# Fitting a helical minibinder to the charged surface of (d)CMP kinase

A surface rich in arginine and lysine poses a chemical problem: its charged and polar groups are comfortable in water, so a binder must repay the cost of covering them. The site here, on (d)CMP kinase from Methylococcales, mixes such groups with acidic residues and small nonpolar patches. All structures and binding effects were computed from modelled interfaces, and none was measured.

Target sequence: MKHIIALSGDIGGGKSSVATALKALTSYEIIGTGTIQRAIAQKRGLTTLELNKISATDRSIDDEIDNYVIELGKTSDKLIIDSRLAWHFIPTAFKVFLSVNPLIGAERVFNAARSDEHNPSLEKTLENNAKRQALEHERFHKLYNITLRDFSNYDLVVDTSEIAPELIAQQIKDRFEQWLLS

Starting binder: MKLKGEFESEEEAREFLEAIEWAIEFLRKRGREEHAELLAQAVRNYEASGDDELLFDTFYILTP

The binder had 64 residues and three helices. A script chose the substitutions, and each variant was compared with the baseline, the best design up to that point.

## Q41D

Binder Gln41, in helix 2, lay against target Pro120 and hydrogen-bonded to Arg132. With aspartate there, predicted affinity was higher, and Q41D became the baseline. Asp41 formed a salt bridge with target Arg132 and a hydrogen bond to Asn128, so the gain probably came from giving the arginine a charged partner.

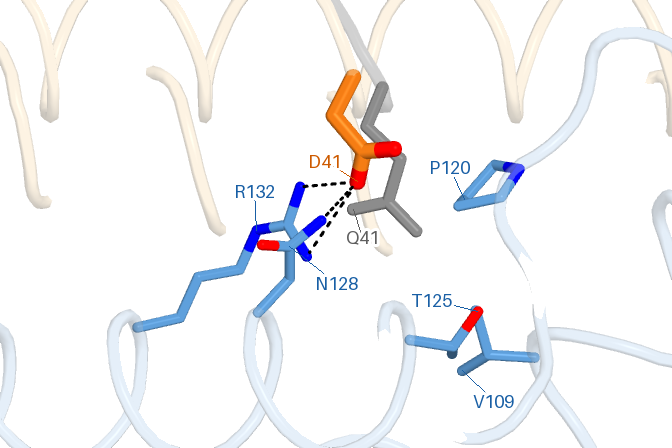
Q41D near target Asn128 and Arg132, with the old side chain gray, the new one orange and target residues blue. The close-ups each come from a single predicted structure, whose polar contacts are dashed; only those that persist from model to model count as bonds in the text.

## D41P

Proline next replaced binder Asp41, the partner of target Asn128 and Arg132. The calculation strongly disfavored it. Pro41 only grazed Asn128, and the binder shifted. Proline offers no charge and lacks the backbone NH that a helix needs; both may have mattered.

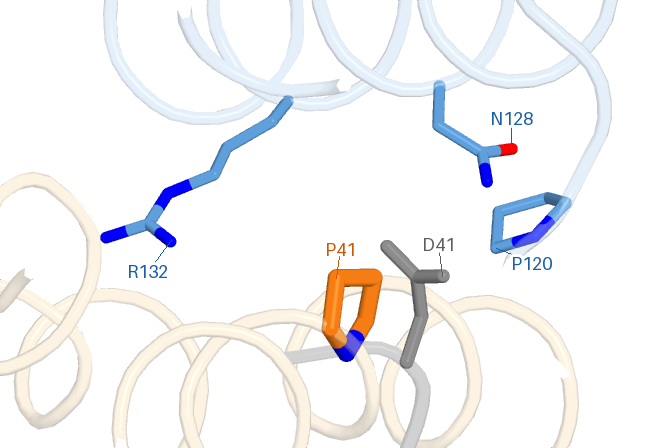
D41P beside target Pro120, Asn128 and Arg132.

## E12R/Y60K

Binder Glu12, in helix 1, paired with target Arg38, while Tyr60, in helix 3, touched target Thr33 and Ile65 and hydrogen-bonded to Gln37. Predicted affinity fell sharply. In a shifted pose, Arg12 sat near target Arg38, and Lys60 near target Arg59 and Arg139. Repulsion at either site could have outweighed the lysine's new salt bridge with target Asp62.

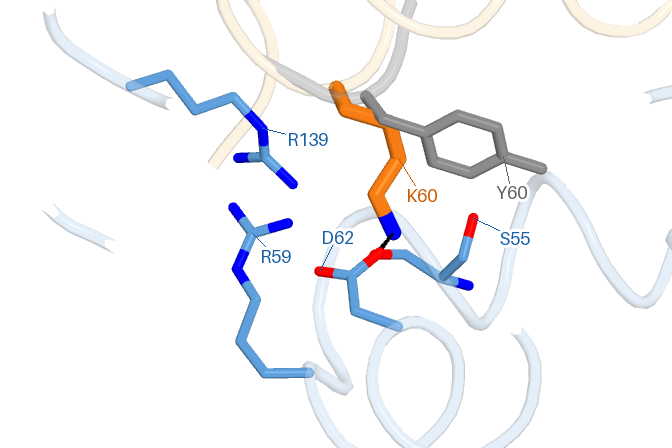
Y60K among target Arg59, Asp62 and Arg139, with the old binder laid onto the new pose.

## T58V/I61L

In binder helix 3, Thr58 hydrogen-bonded to target Arg132, and Ile61 rested against Arg132 and Glu136. These substitutions were predicted to impair binding. Val58 still touched the arginine, while Leu61 kept only the glutamate. Valine resembles threonine without its hydroxyl, making the missing hydrogen bond a plausible, though unisolated, cause.

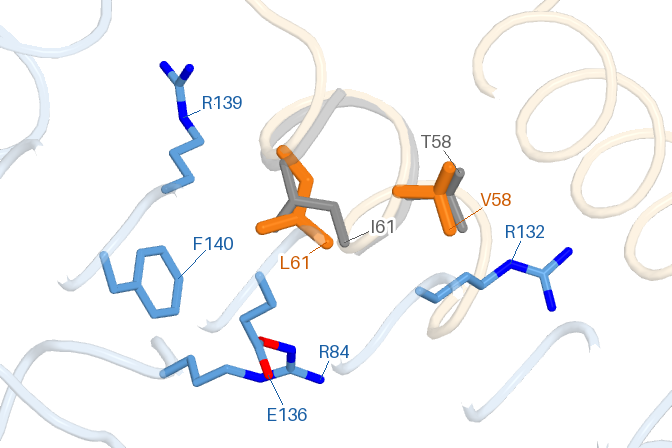
T58V/I61L near target Arg132 and Glu136.

## L38S

Binder Leu38, in helix 2, nestled against target Asn128, Lys131 and Arg132. Serine left predicted affinity about the same, and the baseline stood. The side-chain packing disappeared, but the binder's backbone hydrogen bond to Arg132 survived. A new salt bridge between binder Glu18 and target Lys53 may have offset losses elsewhere.

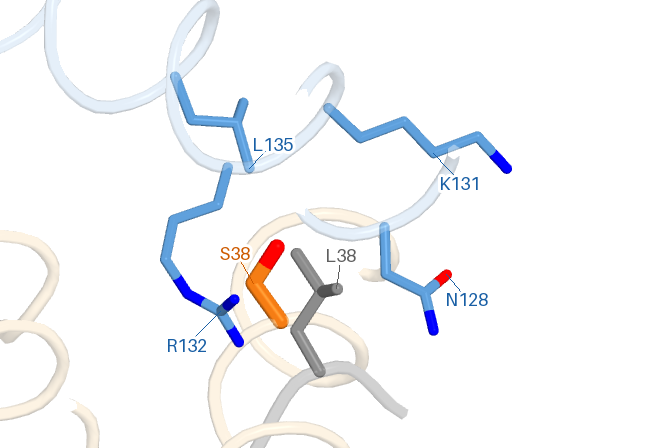
L38S facing target Asn128, Lys131 and Arg132.

## I61T

Binder Ile61, against target Arg132 and Glu136, was now changed alone. The calculation was essentially indifferent, so isoleucine stayed. Like leucine, threonine touched only Glu136, suggesting that this position's contact with the arginine was dispensable.

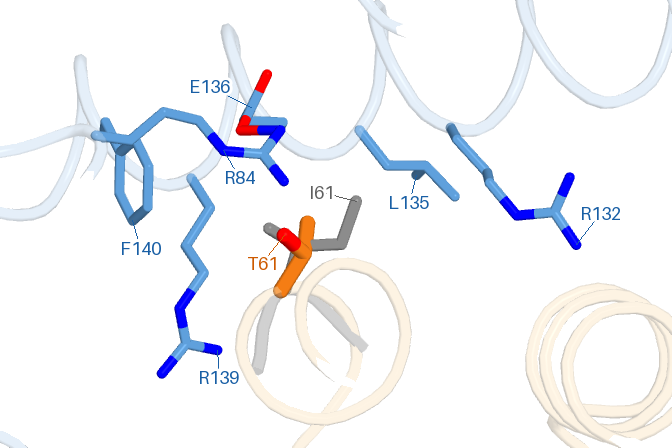
I61T beside target Arg132 and Glu136.

## E53D/P64Q

Binder Glu53, in helix 3, brushed target Lys15 and Ser16. The terminal Pro64 lay along target Ala56, Thr57 and Asp58, its backbone bonded to Arg139. Predicted affinity was lower. Asp53 hydrogen-bonded to the target Ser16 backbone but sat near the like-charged Asp82, and Gln64 made only glancing contacts. Either repulsion or the loosened terminus could have been responsible.

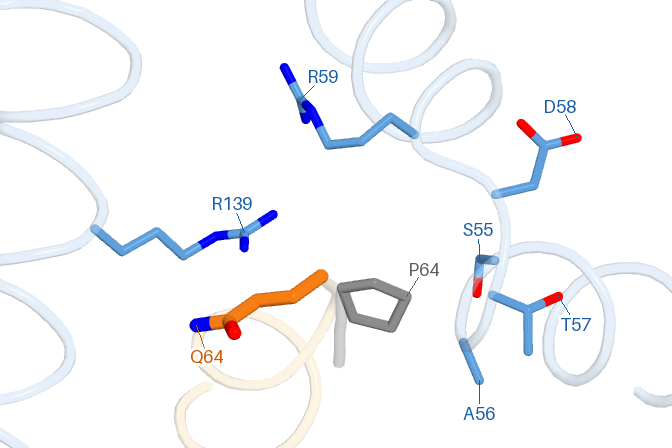
P64Q near target Ala56, Thr57, Asp58 and Arg139.

## W22T/T63I

Binder Trp22, in helix 1, covered target Lys53, Ala56 and Thr57. Thr63, in the tail, touched target Ala56 and bonded through its backbone to Arg139. Predicted binding hardly changed, and neither substitution was kept. Ile63 preserved both interactions, whereas Thr22 scarcely reached the target, hinting that the large indole was not essential.

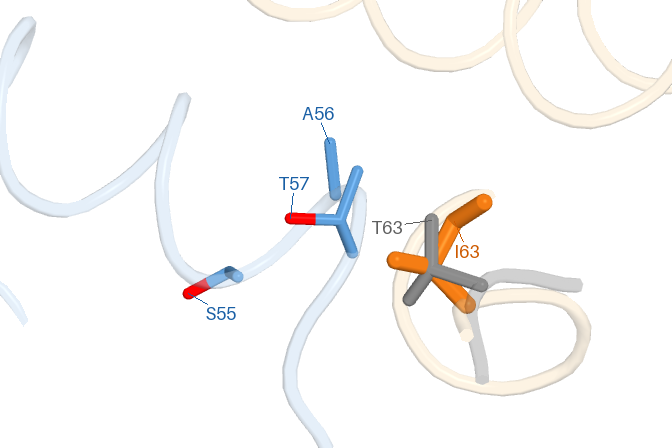
T63I beside target Ser55, Ala56 and Thr57.

## W22F/T58S

This variant altered binder Trp22, over target Lys53, Ala56 and Thr57, and Thr58, hydrogen-bonded to target Arg132. The calculation favored it, and both substitutions joined the baseline. The smaller side chains kept these contacts, while binder Ala23 reached target Ala56 and binder Glu18 paired with target Lys53. Helix 1 may have settled closer, although neither substitution can be credited alone.

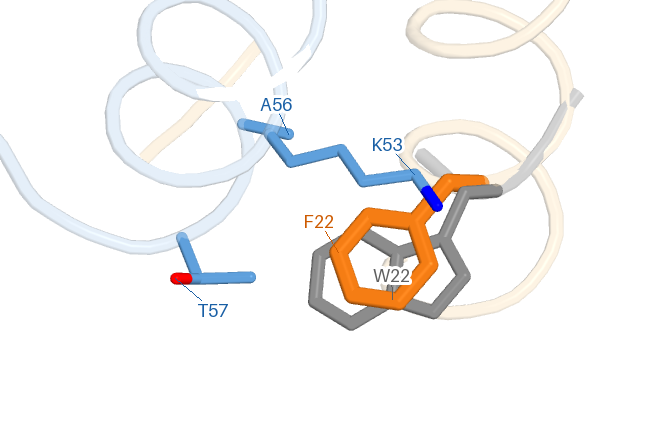
W22F over target Lys53, Ala56 and Thr57.

## D41E/A42E

Binder Asp41 engaged target Asn128 and Arg132, and neighboring Ala42 just reached that arginine. The paired glutamates were predicted to impair binding. Glu41 lost the aspartate's bonds and lay against target Pro120. Glu42 took over the salt bridge, but binder Leu38 lost its backbone bond to Arg132. Placement apparently mattered more than added negative charge.

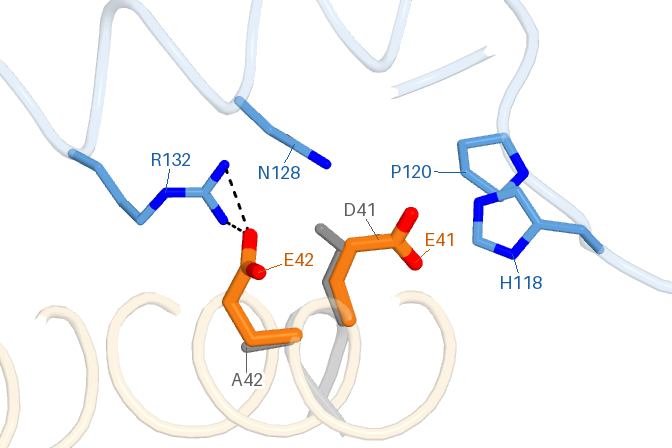
D41E/A42E near target Pro120, Asn128 and Arg132.

## E8R/L62P

Binder Glu8, in the loop before helix 1, formed a salt bridge with target Arg38; Leu62, ending helix 3, skimmed target Leu135. Predicted affinity dropped. Arg8 now confronted Arg38 with like charge, and Pro62 had no persistent contact. Charge reversal was a likely cause, though proline may also have disturbed the helix end.

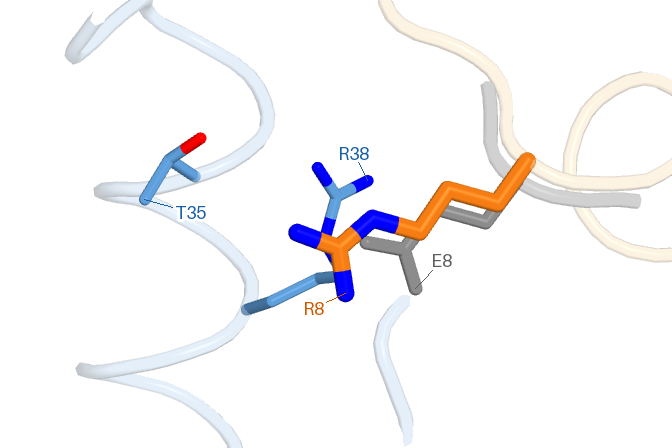
E8R beside target Thr35 and Arg38.

## D41L/F59N

Binder Asp41 bonded to target Asn128 and Arg132, while Phe59, in helix 3, lay across target Asn52, Ser55 and Ala56. This combination was predicted to impair binding severely. The pose moved, with Leu41 touching target Asn128, Lys131 and Arg132, and Asn59 hydrogen-bonding to Asn52. These contacts seemingly could not replace the lost salt bridge and aromatic packing.

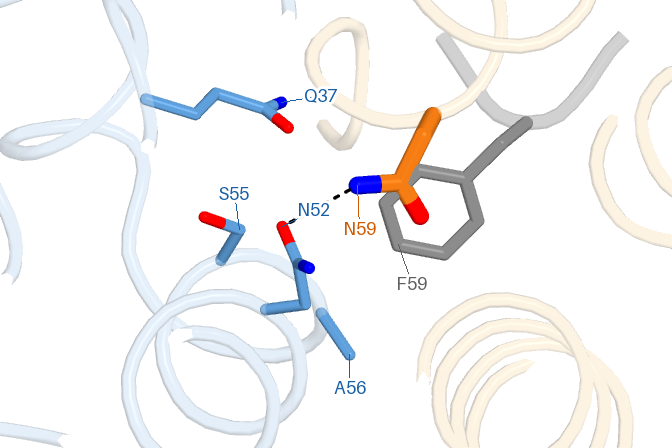
F59N near target Asn52, Ser55 and Ala56.

## E6T/P64W

Binder Glu6, in the opening loop, hydrogen-bonded to the target backbone from Thr33 to Thr35; Pro64 contacted target Thr57 and Arg139. Predicted affinity stayed roughly level, leaving the baseline in place. Thr6 gave up those bonds, while Trp64 spread across target Thr57 through Arg59, Arg139 and Leu143 and hydrogen-bonded to Ala56 and Asp62. A loss and a gain may have cancelled.

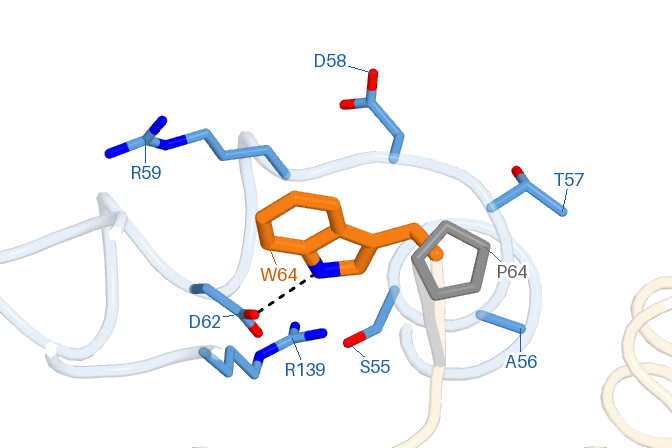
P64W among target Thr57, Arg59, Asp62 and Arg139.

## E6H/L54Y

Binder Glu6, bonded to the target backbone around Gly34, changed together with Leu54, which leaned on target Arg132 from helix 3. The calculation disfavored the pair. His6 merely brushed target Ser16, whereas Tyr54 added contact with target Ile11 and a hydrogen bond to Asn129. Those gains perhaps failed to repay the loss of the glutamate's bonds.

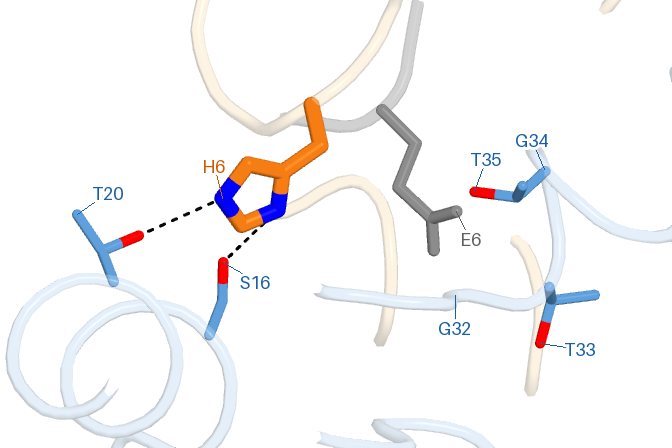
E6H near target Ser16, Thr33, Gly34 and Thr35.

## N45H/Y60S

Binder Asn45, in helix 2, lightly touched target Val109 and Ala113. Tyr60 contacted target Thr33, Gln37 and Ile65, with a backbone bond to Arg139. Together the substitutions were predicted to improve binding, and both were carried forward. His45 rested on target Val109 and hydrogen-bonded to its backbone, while Ser60 retained only faint contact with Arg139. The histidine may have supplied the gain, or removing tyrosine may have eased the fit; the contacts did not settle this.

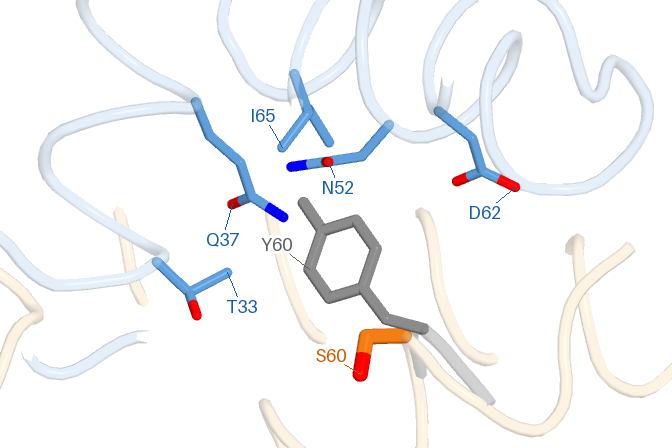
Y60S near target Thr33, Gln37 and Ile65.

## F26Q

Binder Phe26, in helix 1, rested on target Thr57. Glutamine made little difference to predicted affinity and was not adopted. It touched the same threonine, suggesting that an aromatic ring was unnecessary there.

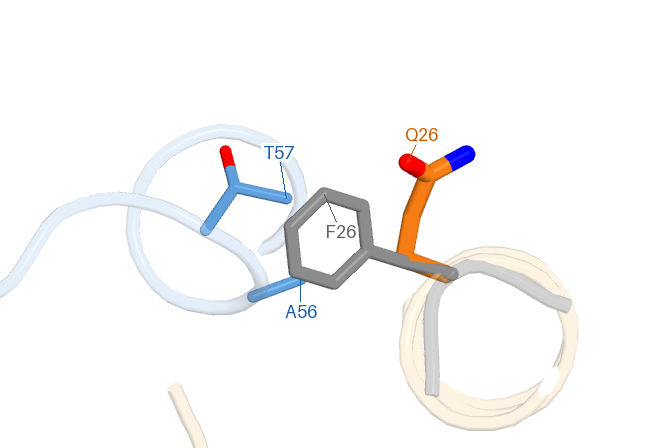
F26Q beside target Ala56 and Thr57.

## The resulting design

The best design carried W22F/Q41D/N45H/T58S/Y60S. Its predicted affinity was far higher than that of the start, and its interface was modelled with confidence.

Final binder: MKLKGEFESEEEAREFLEAIEFAIEFLRKRGREEHAELLADAVRHYEASGDDELLFDSFSILTP

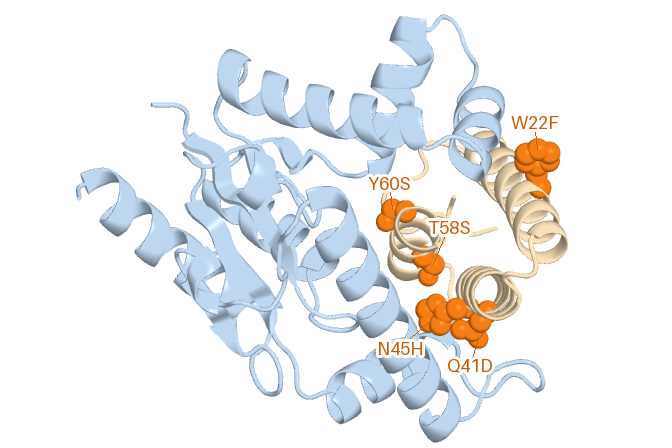
The final complex, with the target pale blue, the binder pale orange and side chains that differ from the start as orange spheres.

## What this target wants from a binder

The predictions favored precisely placed polar partners for target Arg132: a short carboxylate at binder position 41, the only improvement isolated by a single substitution, and probably a hydroxyl at 58. They were also consistent with keeping binder glutamates at 8 and 12 for target Arg38, and at 6 for the backbone around target Gly34.

Favored designs had phenylalanine at binder positions 22 and 59, around target Ala56, and histidine at 45 against target Val109 together with serine at 60. This evidence came from paired substitutions. Binder positions 26, 38 and 61 tolerated polar replacements.

The calculations argued against proline within helix 2, against exchanging Asp41 for longer or nonpolar side chains, and against positive charges facing target Arg38, Arg59 or Arg139. Added bulk alone did not reliably raise predicted affinity.